The target was a STAS/SEC14 domain-containing protein from Rhodospirillales.

Target sequence: MGISWKIHKAENLVSFSVFGQSSLLETVDALRDLATAPDFRSGMRRLYVCDDDLTAAPGLDSTQGAFVDVLGFQIAKMFDHPATAALVYRRDNTVAADRFANTARVCDEIYARDGKGPMDRKVFEDIEDAVAWLNLPPGFRPL

Starting nanobody (VHH), numbered sequentially along the chain: DVQLVESGGGLVQPGGSLRLSCAASESIASIDFMAWYRQGPGEQRELVAVIGSGGRTVYADSVKGRFTISRDNAKNMVYLLMSNLRPEDTAVYYCNRLIGGPWGQGTQVTVSS

This is the structural model for those sequences.
Amino acid sequence: MGISWKIHKAENLVSFSVFGQSSLLETVDALRDLATAPDFRSGMRRLYVCDDDLTAAPGLDSTQGAFVDVLGFQIAKMFDHPATAALVYRRDNTVAADRFANTARVCDEIYARDGKGPMDRKVFEDIEDAVAWLNLPPGFRPL
Amino acid sequence: DVQLVESGGGLVQPGGSLRLSCAASESIASIDFMAWYRQGPGEQRELVAVIGSGGRTVYADSVKGRFTISRDNAKNMVYLLMSNLRPEDTAVYYCNRLIGGPWGQGTQVTVSS
């Protein structure tokens, strides 16, 4: 299992820990579970923290693109526009970069059909910079 | 809320086939994604297959090539054709929309070893 989430109700935030050999299917399942959590609210912002050793799940094929479509749809429907996301991963982590960029692209296409602007997202290498960008208190512990 | 009733499960030998059905209480034509899930004994519920309103399908690696999801919007039905069944496919199978919605009772599939 390569993804877990935690709701921070006071901070209007959901944090995600992304680690190990994470698959898009596991992410789809995690978002489905989050949508039914009692404290989940569509207005919450998102913070993703990716481990340095994150790898792609084996067996990736052309149907993995269709899972990206599912993820983009989930984000667009679960979170109020612009689905604000801070993304923490190392600059050279191409697995994380590709996954988030492709998911954002699909979400943005859905928003565009509704005449809305793109997802409000930003990438950071340092979690403290992400915390600051989200206007969270110094010393906030997202995981 | 769309009510969903699963059927078509049963006892089958390894290598056998089953077709699961999911009847919706109201139109599914406007639902972007419908899905089949399964939950084995003592396990977490897992996503098995997804089908979009435009007919695009996605499968878990464990079932790819063996299972086929389809939808008939006119009949408000979603199907899962399962072929070459294995003992590890033994589970309660659930149909649902991808986001939200209550779970039905599911339909038991048992693949005897």

All structures and mutation effects described here were computed, and none was measured in an experiment.

## Mutant 1: L98->F

The starting nanobody served as the template, the best design so far, and L98->F put an aromatic ring into its CDR3. The template had no reliably modelled position on the target, so the leucine's contacts were unknown. The mutant ranked lower and was dropped. It could not be placed reliably either, leaving no contacts to explain the decline.

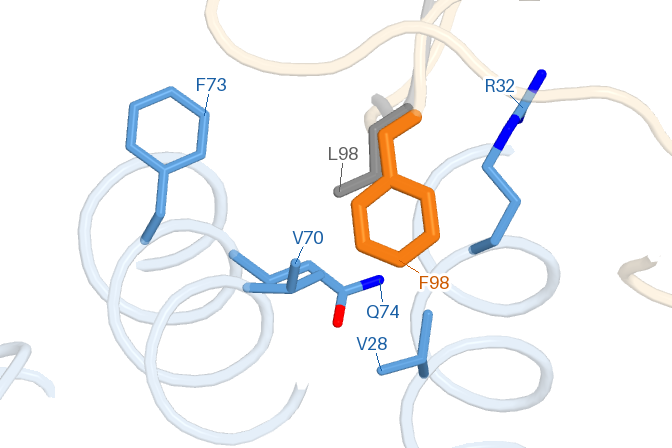
The binder's L98->F is shown with target V28, R32, V70, F73 and Q74, with the old side chain in gray, the new one in orange and target residues in blue. The close-ups each come from a single predicted structure, whose polar contacts are dashed; only those that persist from model to model count as bonds in the text.

## Mutant 2: F33->Y

In CDR1, F33->Y added a hydroxyl to a ring with no established partners. Predicted affinity was essentially unchanged, and the template stayed. The binding mode remained uncertain, so this comparison said little about how tyrosine would behave in a defined interface.

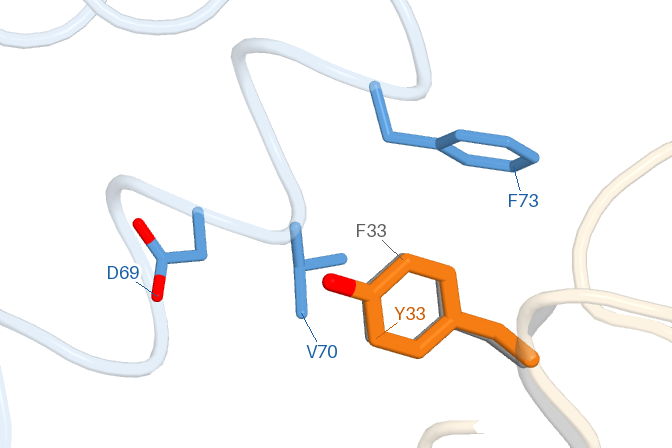
The binder's F33->Y appears with target D69, V70 and F73.

## Mutant 3: L98->F and I99->N

Two adjacent CDR3 residues, neither with assignable contacts, were changed by L98->F and I99->N. This mutant was predicted to bind more weakly than the template and was set aside. No dependable complex emerged. Because L98->F had already ranked lower alone, the decline could not be pinned on exchanging the hydrophobic isoleucine for a polar amide.

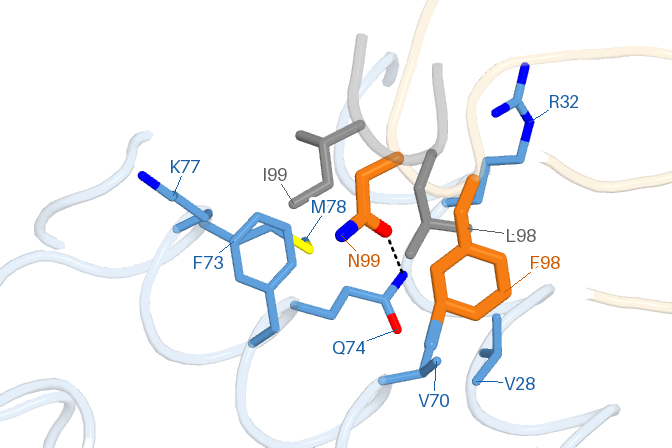
Binder mutations L98->F and I99->N are drawn with target residues including V70, F73, Q74, K77 and M78.

## Mutant 4: R97->Y and L98->F

Here L98->F was paired with R97->Y, which removed a positive charge from CDR3. What the original residues touched was unknown. The pair was predicted to be tolerated, with no gain that would replace the template. Tyrosine at binder position 97 may have offset the cost of the phenylalanine, but the complex was too uncertain to suggest how.

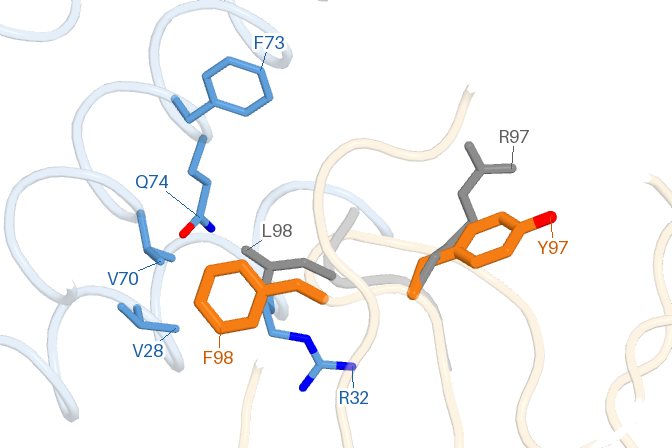
Binder mutations R97->Y and L98->F are shown with target V28, R32, V70, F73 and Q74.

## Mutant 5: V58->L

V58->L lengthened an aliphatic CDR2 side chain whose partners were undetermined. The mutant ranked about level with the template, and valine was retained. The extra carbon did not settle the nanobody into a credible binding position.

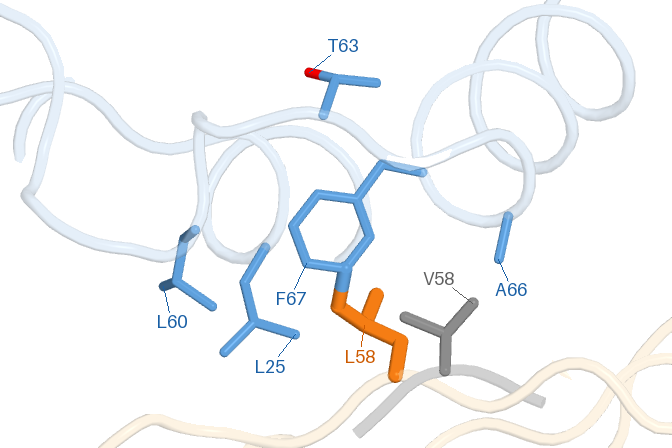
The binder's V58->L appears with target L25, L60, T63, A66 and F67.

## Mutant 6: R56->F

Also in CDR2, R56->F exchanged a flexible, charged residue with no known contacts for a hydrophobic ring. The mutation was predicted to be neutral and was not kept. Placement on the target was still unresolved, so nothing indicated that the ring had found a surface to cover.

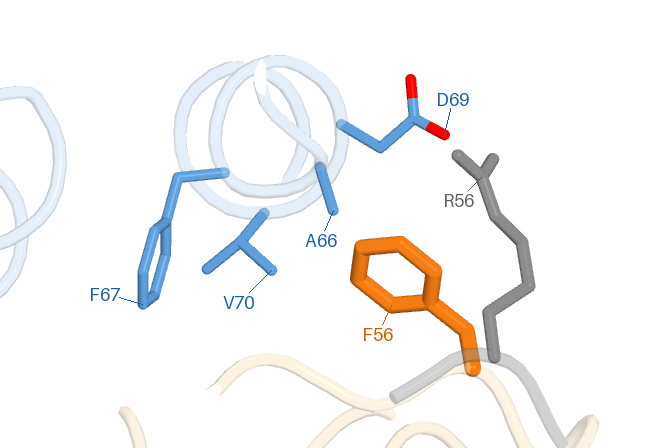
The binder's R56->F is drawn with target A66, F67, D69 and V70.

## Mutant 7: L98->Q

L98->Q introduced a polar amide of roughly similar size in place of the CDR3 leucine, whose contacts remained undefined. Predicted affinity was lower, and the template stood. The model offered no trustworthy contacts. Lost hydrophobicity could not be the whole explanation at this position, since phenylalanine had also ranked lower.

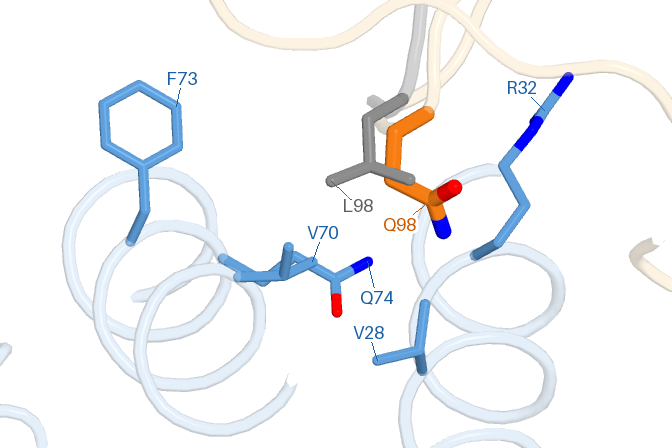
The binder's L98->Q is shown with target V28, R32, V70, F73 and Q74.

## Mutant 8: L98->R

The same leucine, still without known partners, gave way to a long, positively charged side chain in L98->R. The change was predicted to be damaging and was discarded. Again the interface could not be resolved. Phenylalanine, glutamine and arginine all reach farther than leucine, so limited room was one tentative reading of their shared result.

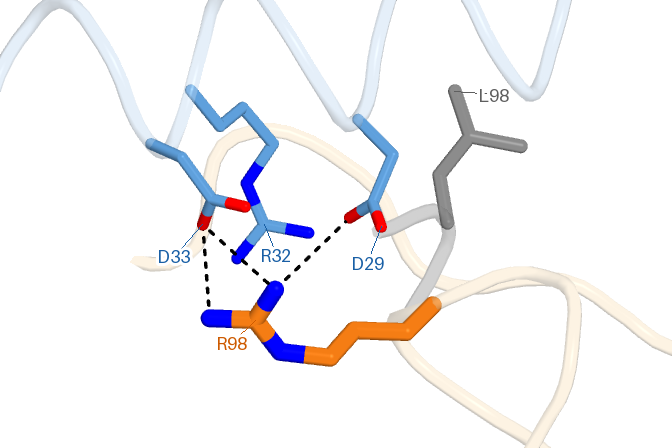
L98->R is shown with the old binder laid onto the new pose, alongside target D29, R32 and D33.

## Mutant 9: Y59->H

Y59->H placed a smaller, more polar ring at a CDR2 position with no identified target contact. It made no appreciable difference to predicted affinity, so tyrosine stayed. With neither complex reliably modelled, the role of this position remained open.

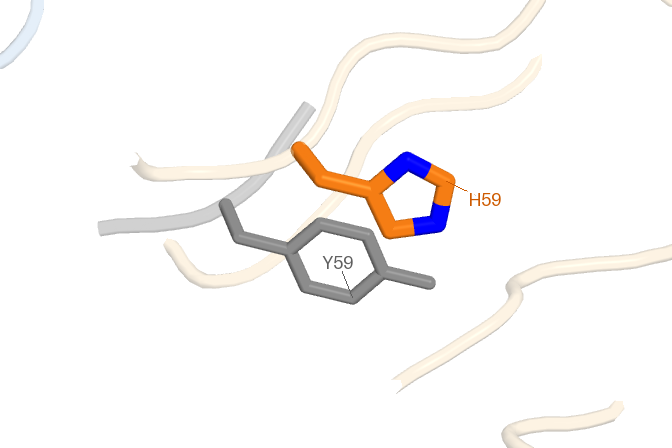
The binder's Y59->H is shown with no target residue close enough to be drawn.

## Mutant 10: D32->E and L98->V

D32->E lengthened an acidic side chain in CDR1, while L98->V shortened a hydrophobic one in CDR3. Neither old residue had contacts that could be trusted. The mutant was predicted to bind far more tightly and became the template.

For the first time, the nanobody had a well-defined position on the target. Binder E32 lay against target F73, while binder V98 packed against target V70 and F73 and formed a backbone hydrogen bond to target Q74. A compact, branched valine plausibly fitted this hydrophobic helix surface where longer side chains had not, and glutamate's extra methylene may have helped it reach the aromatic ring. Neither mutation was tried alone, so the gain belonged to the pair.

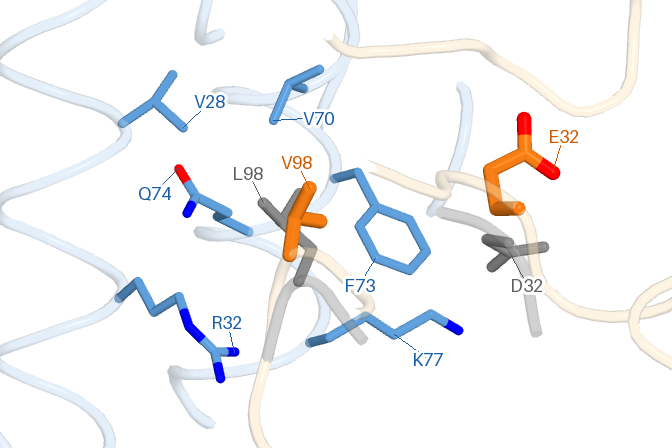
Binder mutations D32->E and L98->V appear with target residues including V70, F73, Q74 and K77.

## Mutant 11: R97->F

R97->F replaced a CDR3 arginine that made a backbone hydrogen bond to target R32. Predicted affinity was higher, and the mutation joined E32 and V98 in the template.

Binder F97 only grazed target R32, and framework residue D61 lost its contact with target G59, so added packing did not explain the gain. Removing a positive charge near the target's arginine may have eased repulsion, or the ring may have supported the shape of CDR3. Either reading would fit the apparent compensation by tyrosine at this position in mutant 4.

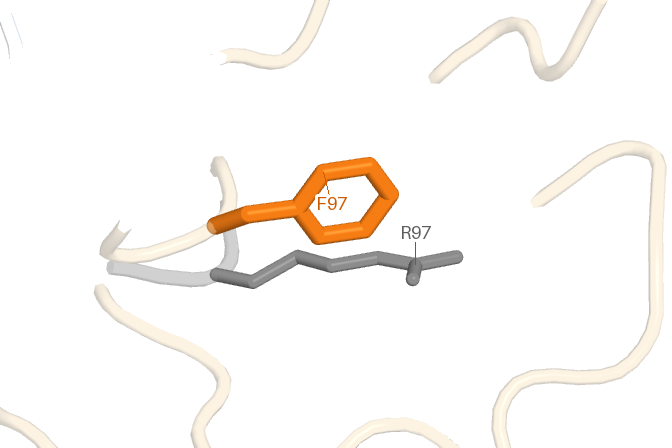
The binder's R97->F is shown without target residues, as none lay near enough to be drawn.

## Mutant 12: N96->F and G100->Y

N96->F and G100->Y added two large rings to CDR3. In the template, N96 had only marginal contact with target R32, while G100 made a backbone hydrogen bond to it. The mutant ranked lower and was not carried forward.

The nanobody shifted on the target, with binder F96 meeting target L25 and binder Y100 meeting target K77. Framework residues Y37 and R45 gained contacts with target L25, and R45 formed a salt bridge to target D29. In exchange, binder L47 left target V28, and binder V98 lost both its packing against target F73 and its hydrogen bond to target Q74. The added bulk probably displaced the loop, and the new contacts apparently did not repay the loss of the old ones.

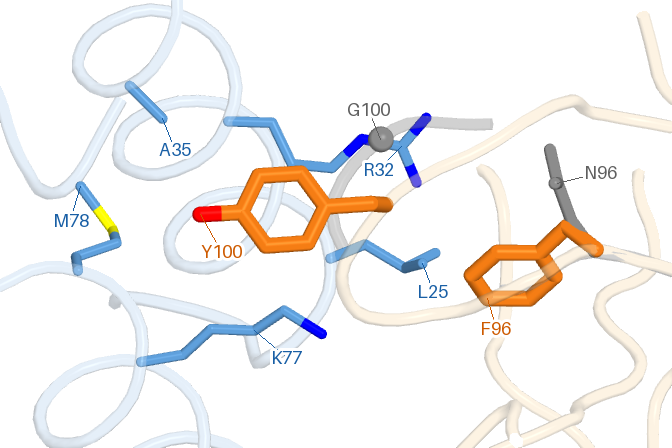
N96->F and G100->Y are shown with the old binder laid onto the new pose, together with target L25, R32, A35, K77 and M78.

## Mutant 13: G100->L

G100->L changed only the CDR3 glycine whose backbone bonded to target R32. Predicted affinity was far lower, and the template kept its glycine. The mutant no longer had a dependable binding position. Glycine can adopt backbone angles that are unfavorable for other residues and lets a loop approach a surface closely, so leucine may have distorted the loop or crowded the target's arginine.

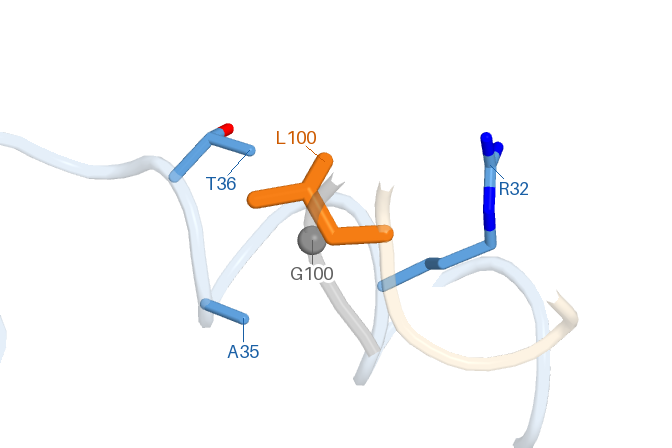
The binder's G100->L is drawn with target R32, A35 and T36.

## Mutant 14: N96->E and I99->D

N96->E and I99->D introduced two negative charges into CDR3. Binder N96 had merely brushed target R32, whereas I99 had rested against target F73, Q74, K77 and M78. The pair was predicted to be severely damaging and was rejected.

No reliable interface remained, even though target R32 and K77 offered opposite charges nearby. The likeliest cause was the replacement of a well-packed isoleucine with a short carboxylate, which is costly to strip of water and bury against phenylalanine and methionine. A contribution from N96->E could not be excluded.

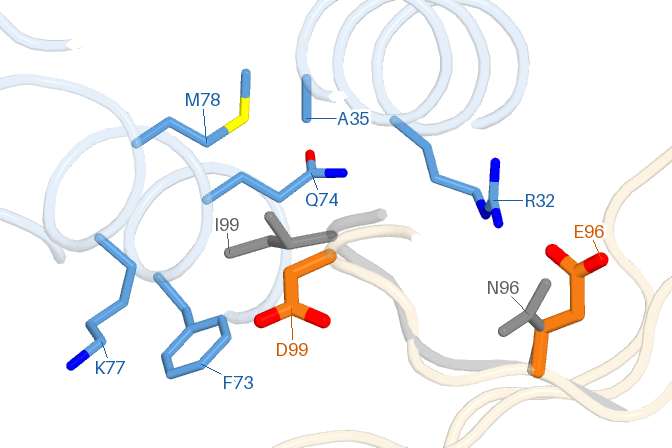
N96->E and I99->D are shown with the mutant laid onto the template's pose, beside target R32, A35, F73, Q74, K77 and M78.

## Mutant 15: F33->Y

F33->Y was tried again in CDR1, now in a template where the phenylalanine contacted target D69, V70 and F73. The mutation was predicted to be advantageous, and this mutant became the template.

Binder Y33 stayed against target V70 and F73 but no longer packed against D69. Elsewhere, binder G100 gained a hydrogen bond joining its backbone to the backbone of target R32. The hydroxyl had no identified partner, so the benefit may have come indirectly, through a small adjustment in how the nanobody sat. The same mutation had been neutral in mutant 2, which suggested that its value depended on the mutations adopted since.

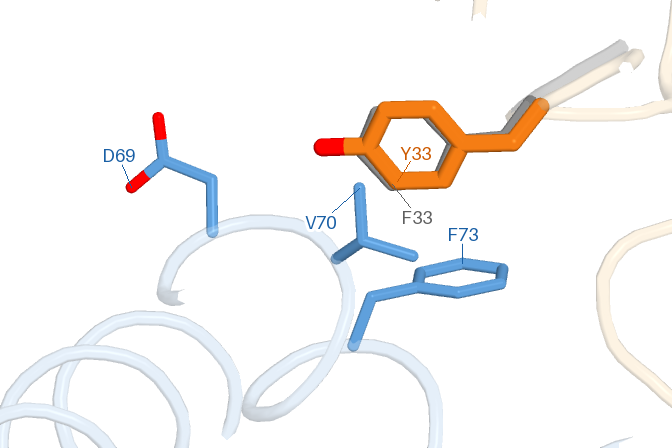
The binder's F33->Y is drawn beside target D69, V70 and F73.

## Mutant 16: Y33->E and G100->V

Y33->E replaced the CDR1 ring that covered target V70 and F73 with an acid. G100->V added a branched side chain where the CDR3 backbone bonded to that of target R32. The mutant was predicted to bind far more weakly, leaving the template unchanged.

The complex could no longer be modelled with confidence. Glutamate was probably a poor match for the hydrophobic patch, and valine may have disturbed the loop as leucine seemed to in mutant 13. Their separate effects were not resolved.

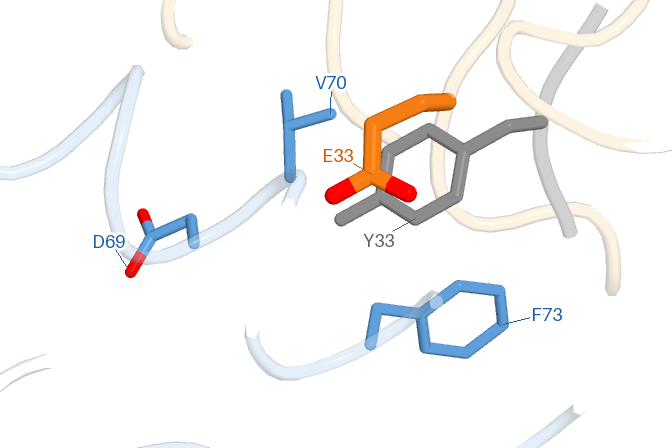
The binder's Y33->E appears with target D69, V70 and F73.

## The final design and what the predictions favored

Mutant 15 was the best design overall. It carried D32->E, F33->Y, R97->F and L98->V, ranked far higher than the starting nanobody and had a confidently predicted interface.

Final sequence: DVQLVESGGGLVQPGGSLRLSCAASESIASIEYMAWYRQGPGEQRELVAVIGSGGRTVYADSVKGRFTISRDNAKNMVYLLMSNLRPEDTAVYYCNFVIGGPWGQGTQVTVSS

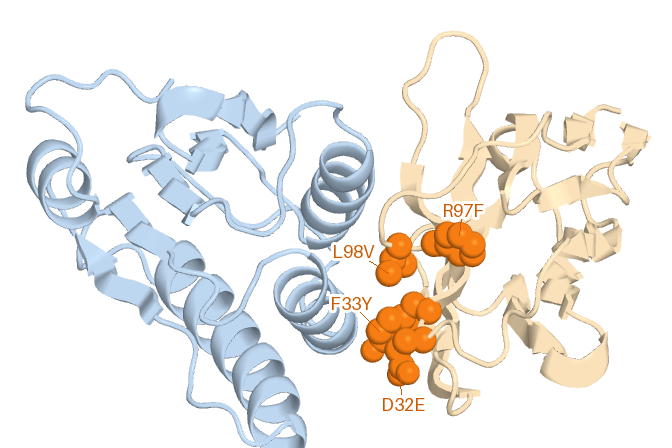
The whole final complex is shown with the target in pale blue, the binder in pale orange and the side chains that differ from the start as orange spheres.

The modelled site was mostly helical. Binder E32, Y33, V98 and I99 converged on target F73, with Y33 and V98 also covering target V70 and I99 extending to target Q74, K77 and M78. A second focus was target R32, which bonded to the backbone of binder G100 and lay against framework residues Y37 and W103. Binder L47 covered target L25, V28 and F67, binder V58 met target A66 and F67, and binder D61 again touched target G59. Framework R45 sat near the like-charged target R32, a possible liability that no mutant tested.

The predictions favored close hydrophobic packing around target V70 and F73, combined with a close backbone approach to target R32. On the binder, that meant an aromatic ring at position 33, preferably tyrosine, a compact valine at 98 together with glutamate at 32, and a hydrophobic isoleucine at 99. It also meant an uncharged aromatic residue in place of arginine at 97, and glycine at 100. The predictions disfavored long or bulky side chains at 98 and every replacement tried for G100. On the less direct evidence of double mutants, they also argued against acids at 33 or 99 and against added bulk or negative charge at 96.